Substitutions in a minibinder against a Clostridium DUF3052 protein

The surface this binder covers, on a DUF3052 domain-containing protein from Clostridium, is made of a helix, the strands beside it and the end of the chain. It presents a mixture of hydrophobic and charged side chains. The binder is a helical minibinder of 68 residues that lays its second and third helices across this patch.

The target sequence: MESTVYKKMRLKEGTSGVYLYAPEAYIDMAAEQDFVNFSEKDKYGFVHLFISSKKDYEDRIDEAISKLEDGGALWISYPKSDRKNKYDVNRDILFALTPEKDYIACSSVALDEIWAAMRFKKI

The starting binder: NEETSEESKEELIEEMREEVEEYLKRFPGVPEEGFEMLLESVENGEMSPKRFIEILEKIEKALERKQQ

Co-folded model of the target and the binder:
Amino acid sequence: MESTVYKKMRLKEGTSGVYLYAPEAYIDMAAEQDFVNFSEKDKYGFVHLFISSKKDYEDRIDEAISKLEDGGALWISYPKSDRKNKYDVNRDILFALTPEKDYIACSSVALDEIWAAMRFKKI
Amino acid sequence: NEETSEESKEELIEEMREEVEEYLKRFPGVPEEGFEMLLESVENGEMSPKRFIEILEKIEKALERKQQ
């Protein structure tokens, strides 16, 4: 996978960012690309939350929003369902959940064979 | 009657696109990209029209709530 994932996410190089609940391998890959600035801050221009269930969303979404700068990019990743693995969260469910928090989905990308990601904008 | 459904699907998708355009006029500032994403999902068969309408209703409720 090329560094184009961050370009697909429409992030400006050097954007401040944080991963929340991400797999360790994803954090390691992100650090190697040196595209996002991961220095610790109170709020970030890029927040990337990982969830594996609707309950994870409910438990974690407010934390993710609290770390996001005005106009920042909120991304949520969830595992893709297949014939063997059915998850209670998917693109359609997230699309329906985030308006309650004043966010609307506006983009979607595949990160890899396991994870999808959706971008949200505040209304 | 899938053949009839194909023609009706195209008409339904056009009606849904018109509904989205009316939504965007009523609520300036919402992300158009999200509505295009929804429409594409219905066109591709990834989302049912019923689910599309349910999501629009949730978005409308959120927009109305922000006016409070």
């Amino acid at each position: 996978m090329e560094s184009t994932v961050y370009k697909k996410m429409r992030l400006k190089e050097g954007t401040s960012g944080v991963y929340l609940y991400a797999p360790e391998a994803y954090i390691d890959m992100a650090a190697e690309q040196d595209f996002v600035n991961f220095s610790e801050k109170d709020k970030y221009g890029f927040v990337h939350l990982f969830i594996s269930s609707k309950k994870d969303y409910e438990d974690r979404i407010d934390e993710a929003i609290s770390k996001l700068e005005d106009g920042g990019a909120l991304w949520i990743s969830y595992p893709k369902s297949d014939r063997k693995n059915k998850y209670d969260v998917n693109r359609d469910i997230l699309f329906a959940l985030t308006p309650e928090k004043d966010y609307i989905a506006c983009s979607s990308v595949a990160l890899d064979e396991i994870w999808a990601a959706m971008r949200f904008k505040k209304i | 009657n899938e053949e009839t459904s194909e023609e009706s699907k195209e008409e339904l998708i056009e009606e849904m696109r018109e509904e989205v355009e009316e939504y965007l006029k009523r609520f300036p500032g919402v992300p158009e990209e999200g509505f295009e994403m929804l429409l594409e999902s219905v066109e591709n068969g990834e989302m049912s029209p019923k689910r599309f309408i349910e999501i629009l209703e949730k978005i409308e409720k959120a927009l109305e709530r922000k006016q409070q």

Each mutant makes one substitution in the running best, which at first is the starting binder. Every structure here, and every verdict on whether binding rises, falls or holds, comes from computation rather than measurement.

We begin with p.Glu2Asn, in the binder's first helix, where the glutamate has no lasting contact with the target. With this substitution, predicted binding comes out about equal to the running best, which stays as it is. The asparagine does not engage the target either, so the charge here probably matters little.

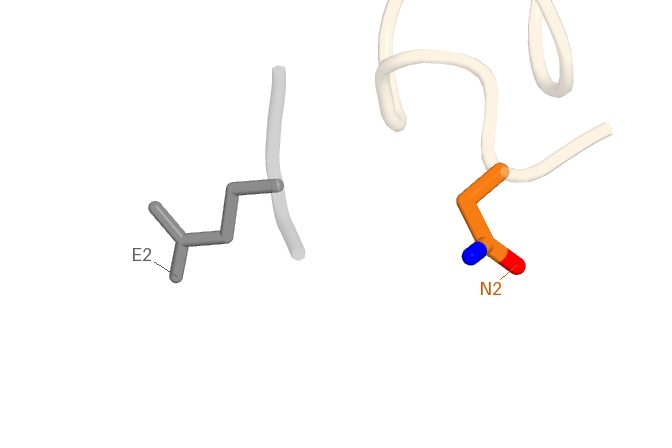
The site of p.Glu2Asn, with the old binder laid onto the new pose, the old side chain gray and the new one orange; target residues, blue in close-ups, are too distant to be drawn. The close-ups each come from a single predicted structure, whose polar contacts are dashed; some don't hold up in repeat predictions, and the text doesn't count them.

In the second helix, p.Met37Val replaces a methionine that lies across the target's Phe95, Cys106, Ser107 and Ser108. With the running best as the baseline, it lowers predicted affinity. Valine keeps only the contact with Phe95. Its short, branched side chain apparently cannot span the distance from the target's helix to the neighboring strand.

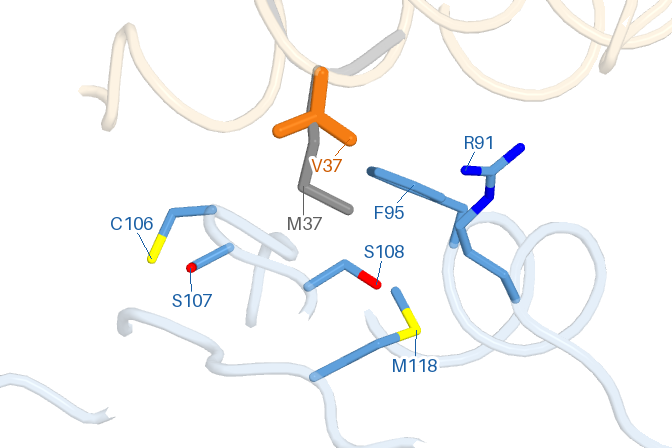
The p.Met37Val site with target residues Phe95, Cys106, Ser107 and Ser108.

Next door, p.Leu38Asp changes a leucine that rests against the target's Phe95. It would seem that this leaves computed affinity far lower. The mutant cannot be placed on the target with any confidence, so its contacts are unknown. A likely cause is the cost of stripping water from a carboxylate to put it where a hydrophobic side chain met an aromatic ring.

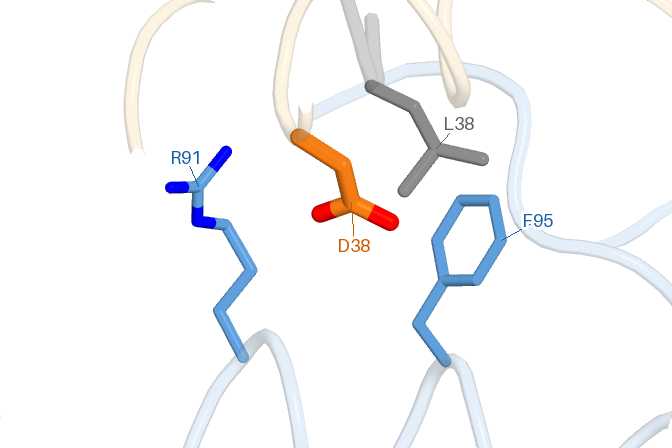
The p.Leu38Asp site with target residues Arg91 and Phe95.

Near the end of the third helix, p.Lys66Tyr replaces a lysine that touches Ile123, the target's last residue. With tyrosine, modelled binding comes out weaker than for the running best. The ring meets both Ile123 and the target's Asp102, and the new side chain hydrogen-bonds to that aspartate. These additions may not make up for losing a positive charge near an acidic side chain and the target's C-terminus.

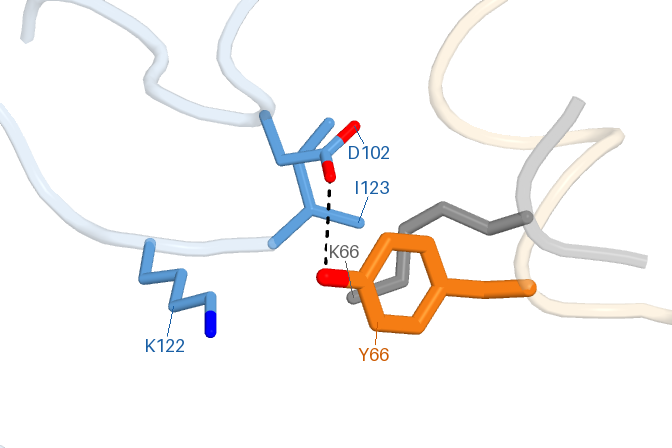
The p.Lys66Tyr site with target residues Asp102, Lys122 and Ile123.

The substitution p.Gly34Phe puts a ring on the second helix, where glycine only grazes the target's Phe95, Ala105 and Cys106. Relative to the running best, it lowers predicted affinity. The phenylalanine contacts Phe95 and Ala105, and other interactions rearrange: binder Glu46 loses its salt bridge to target Arg91, while binder Lys58 leaves target Pro99 and pairs with Glu100. This suggests that the binder has to shift to make room for the ring.

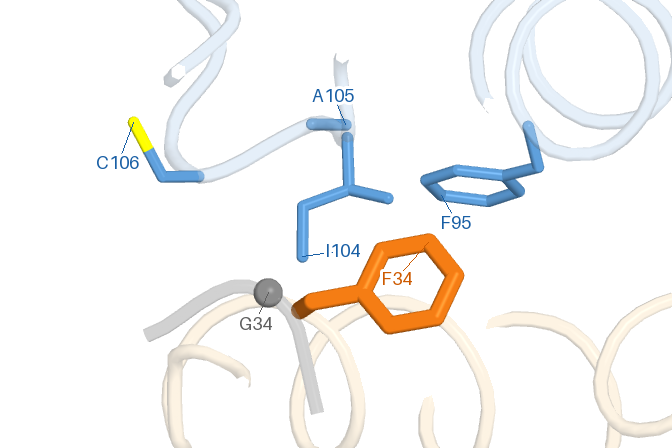
The p.Gly34Phe site with target residues Phe95, Ile104, Ala105 and Cys106.

In the first helix, p.Glu19Leu replaces a glutamate that makes no consistent contact with the target. It would seem that this leaves predicted affinity higher, and the mutant becomes the running best. Leucine stays clear of the target too, so contacts do not explain the gain. It may steady the binder's own fold, since leucine favors helices and fits well between them.

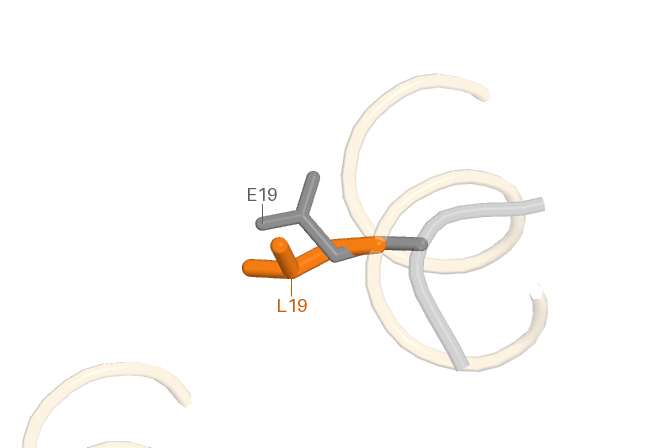
The p.Glu19Leu site, with no target residue near enough to be drawn.

With Leu19 carried forward, p.Ile55Thr changes a third-helix isoleucine that sits against the target's Phe95 and Ala96. With threonine, computed binding comes out weaker than for the running best. The new residue reaches Phe95 but not Ala96, and binder Ala62 parts from target Pro99, although binder Met37 picks up target Ala105. A smaller, more polar side chain probably covers this hydrophobic stretch less well.

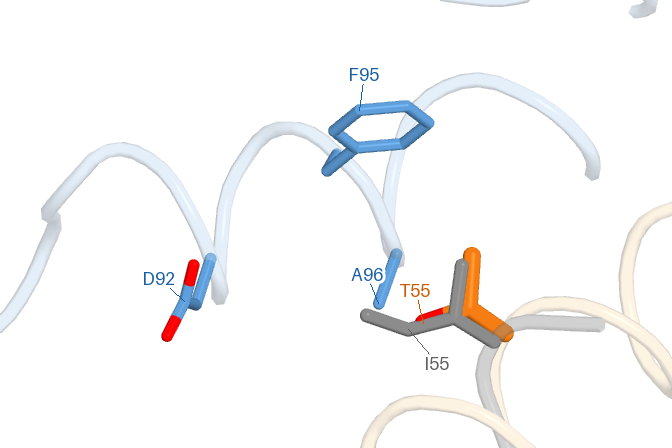
The p.Ile55Thr site with target residues Asp92, Phe95 and Ala96.

The substitution p.Ile55Leu exchanges that same isoleucine, over target Phe95 and Ala96, for its isomer. With the running best as the baseline, it lowers predicted affinity sharply. Leucine touches both residues, but binder Arg65 loses its hydrogen bonds to the backbone of target Pro99 and Glu100, and binder Lys58 loses contact with Pro99. Moving the branch point by one carbon may be enough to change how the third helix sits.

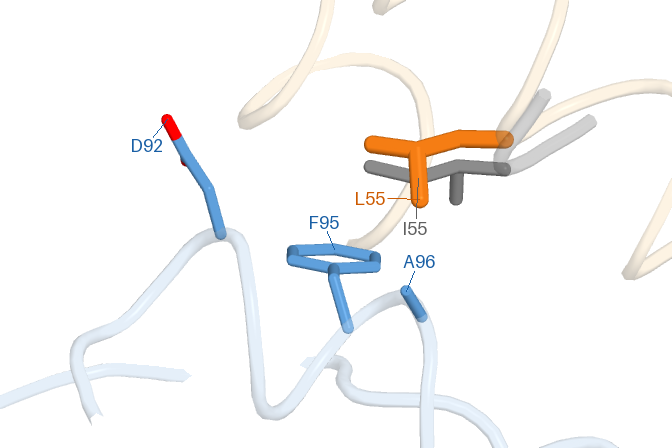
The p.Ile55Leu site with target residues Asp92, Phe95 and Ala96.

One helical turn along, p.Lys58Phe replaces a lysine lying against the target's Ala96 and Pro99. It would seem that this leaves modelled affinity much lower. Phenylalanine has the same partners, so the contacts offer no explanation. Perhaps lysine suits the spot because its flexible stem can lie on the target while its charged tip stays in water, near the target's acidic Glu100.

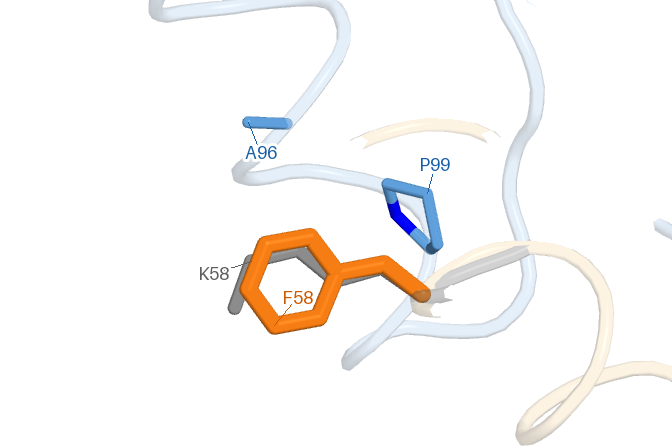
The p.Lys58Phe site with target residues Ala96 and Pro99.

Back in the second helix, p.Met37Phe replaces a methionine that, in the running best, touches the target's Arg91, Phe95, Cys106 and Ser107. With phenylalanine, predicted binding comes out stronger, and this mutant takes over as the running best. The ring keeps those partners and adds Ala105 and Ser108, while binder Met47 gains contact with target Phe95. Taken with the valine result, this suggests a site that rewards a hydrophobic side chain large enough to bridge helix and strand.

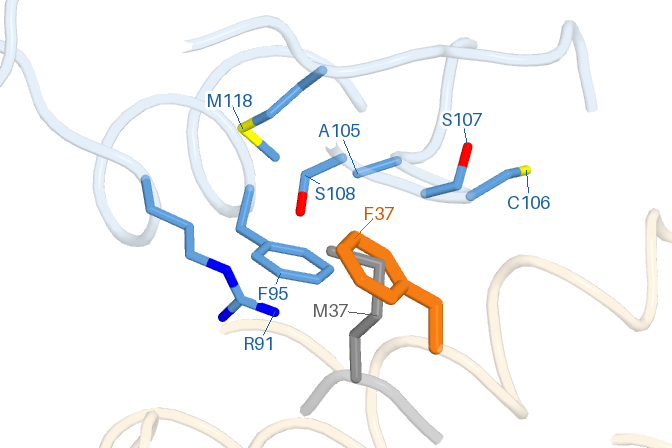
The p.Met37Phe site with target residues Arg91, Phe95, Ala105, Cys106, Ser107 and Ser108.

On a binder now carrying Leu19 and Phe37, p.Gly34Ala adds a methyl group where glycine skims the target's Ile104, Ala105 and Cys106. Against the running best, it keeps computed affinity at baseline and is not retained. Alanine makes firmer contact with Ile104 and Cys106. There appears to be room for a methyl group, but little to gain from it.

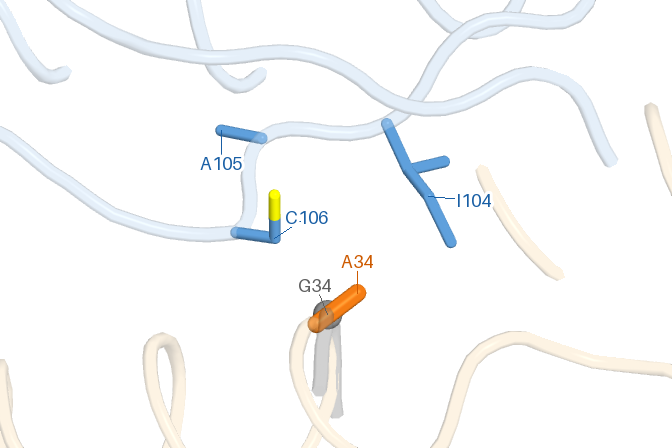
The p.Gly34Ala site with target residues Ile104, Ala105 and Cys106.

The substitution p.Ile55Thr returns in this newer background, where the isoleucine still covers the target's Phe95 and Ala96. It would seem that it leaves predicted affinity far lower. Threonine again holds Phe95 and lets go of Ala96, and binder Phe37 slips away from target Ser108. Lost hydrophobic coverage remains the likely cause, and the larger penalty hints that the cost of a substitution depends on the rest of the design.

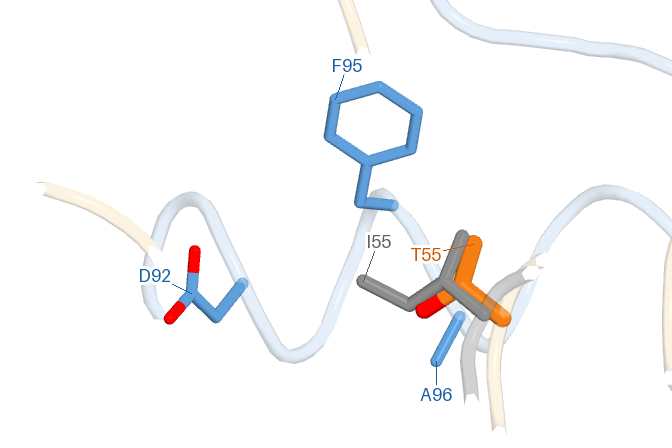
The p.Ile55Thr site in the Phe37 binder, with target residues Asp92, Phe95 and Ala96.

In p.Ile55Met, an unbranched hydrophobic side chain takes the isoleucine's place against target Phe95 and Ala96. With methionine, modelled binding comes out weaker than for the running best. Both contacts survive, but binder Ile59 loses touch with target Pro99. Since neither leucine nor methionine can stand in for isoleucine, its particular shape probably matters along with its hydrophobicity.

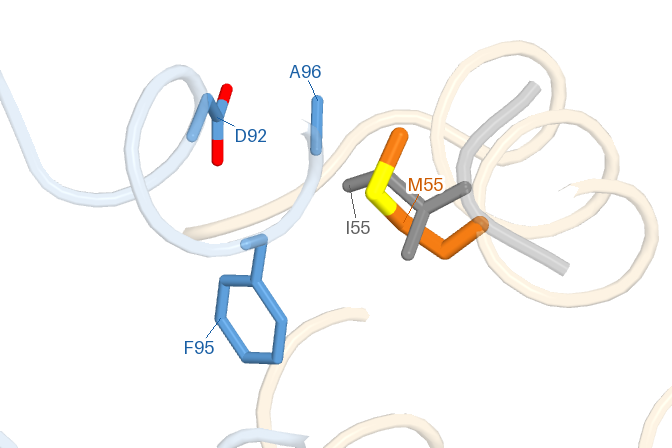
The p.Ile55Met site with target residues Asp92, Phe95 and Ala96.

Further along the third helix, p.Leu63Trp replaces a leucine that leans on the target's Ile123. With the running best as the baseline, predicted affinity stays about level, and the substitution is not kept. For all its size, tryptophan only brushes Ile123. Nearby, binder Ala62 gains contact with that residue and binder Pro31 loses it, among other small exchanges that may cancel out.

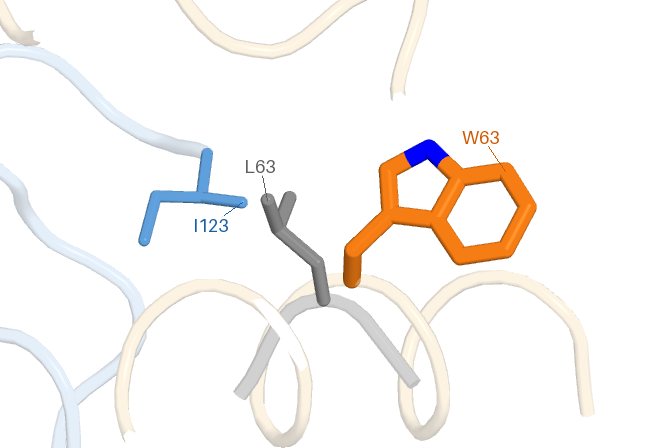
The p.Leu63Trp site with target residue Ile123.

The substitution p.Leu63Ala trims the same leucine, next to target Ile123, to a methyl group. It would seem that this leaves computed affinity higher, making the mutant the new running best. Alanine hardly reaches Ile123. Binder Pro31 moves from target Ile123 to Lys122 and binder Met47 gains target Asp92, while binder Phe37 and Lys66 lose contact with target Ser108 and Asp102, respectively. These exchanges do not clearly explain the gain, though a small, helix-favoring residue may let the surrounding interface settle.

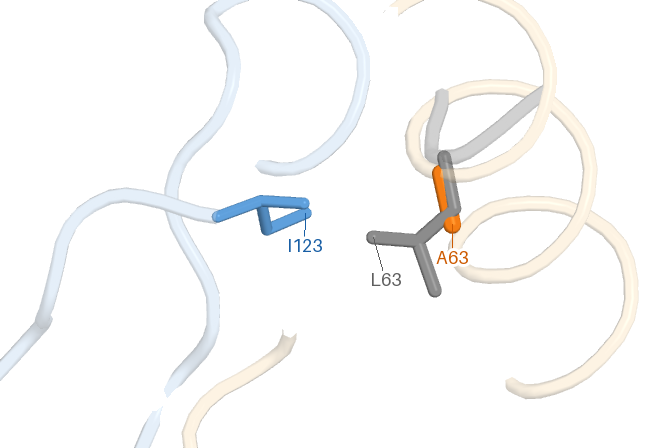
The p.Leu63Ala site with target residue Ile123.

With Ala63 carried forward as well, p.Gly34Ile replaces the glycine that lightly touches the target's Phe95, Ile104, Ala105 and Cys106. With isoleucine, predicted binding comes out far weaker than for the running best. The new side chain contacts only Ile104. Binder Pro31 loses target Ile104 and Lys122, and binder Met47 loses target Asp92. Bulk so close to the backbone probably props the second helix away from the target's strand.

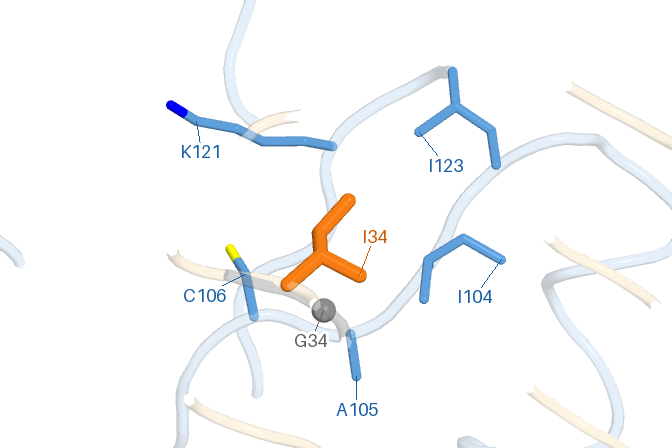
The p.Gly34Ile site with target residues Ile104, Ala105, Cys106, Lys121 and Ile123.

The substitution p.Lys66Phe removes a lysine that now both touches the target's Ile123 and hydrogen-bonds to its backbone. Compared with the running best, it lowers modelled affinity. The ring lies against target Asp102 and Ile123 but cannot make the hydrogen bond. As with tyrosine, aromatic contact seems a poor trade for a positively charged amine.

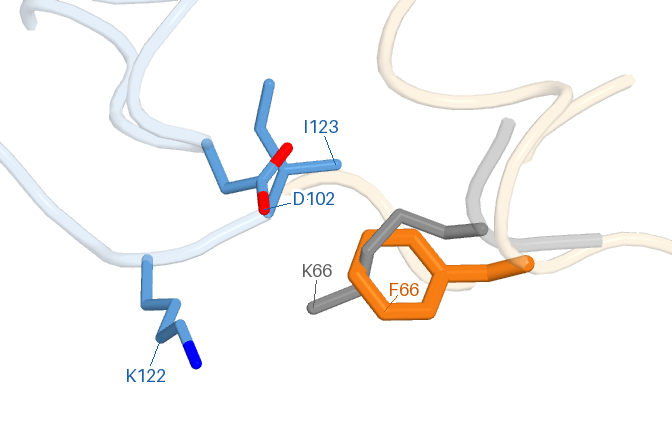
The p.Lys66Phe site with target residues Asp102, Lys122 and Ile123.

Early in the second helix, p.Glu33Asp shortens a glutamate that touches the target's Cys106 and forms a salt bridge with its Lys121. It would seem that this leaves predicted affinity where it was, so the running best is unchanged. Aspartate keeps both interactions and also rests against Lys121, while binder Phe37 regains target Ser108. The salt bridge appears to tolerate either length of acidic side chain.

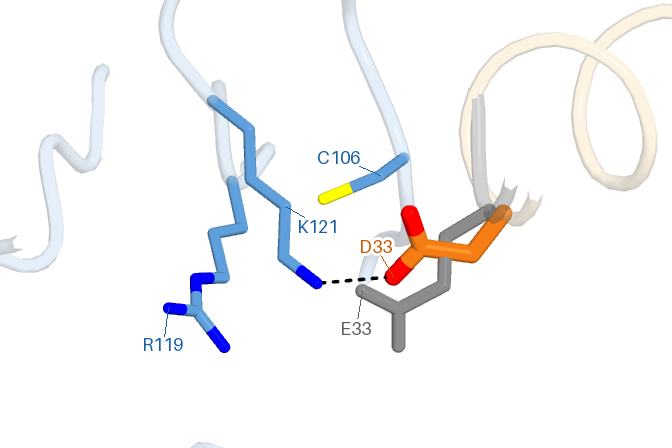
The p.Glu33Asp site with target residues Cys106, Arg119 and Lys121.

The best design overall carries p.Glu19Leu, p.Met37Phe and p.Leu63Ala. It is predicted to bind far better than the starting binder, and its interface is modelled with confidence.

The final binder: NEETSEESKEELIEEMRELVEEYLKRFPGVPEEGFEFLLESVENGEMSPKRFIEILEKIEKAAERKQQ

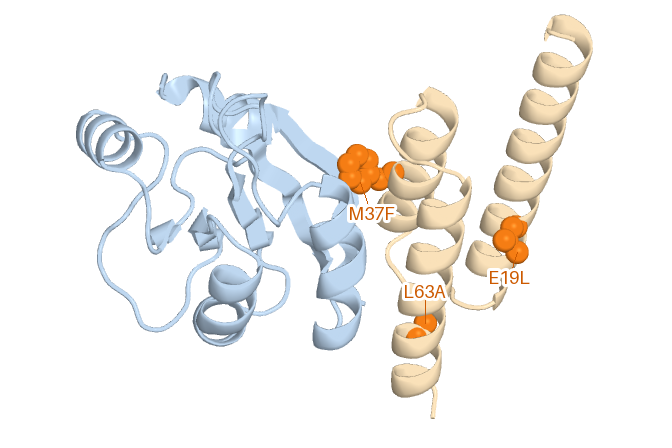
The whole final complex, with the target pale blue, the binder pale orange and the side chains that differ from the start as orange spheres.

Against this target, the predictions favor a closely fitted hydrophobic center around the target's Phe95. Binder position 37 does best with a large side chain, phenylalanine, that reaches from there to the strand at Ala105 to Ser107, and valine falls short. Position 38 favors leucine heavily over aspartate. Position 55 prefers isoleucine to threonine, and even to leucine or methionine. Position 34, close against the target's strand, should stay as small as glycine or alanine.

Around that center, the favored design keeps its polar partners. An acidic residue at binder position 33 pairs with target Lys121, and lysines at positions 58 and 66 fare better than the aromatic rings tried there. Binder Ser41 and Glu46 engage target Arg91, and binder Arg65 engages target Asp102 and the Pro99 backbone, though no substitution tests those positions. The predictions also favor alanine at binder position 63 and leucine at position 19, away from the interface, for reasons that remain uncertain. What they argue against is negative charge in the hydrophobic center, bulk where the binder's backbone runs close to the target, and trading the interface lysines for rings, even when a ring touches more of the target.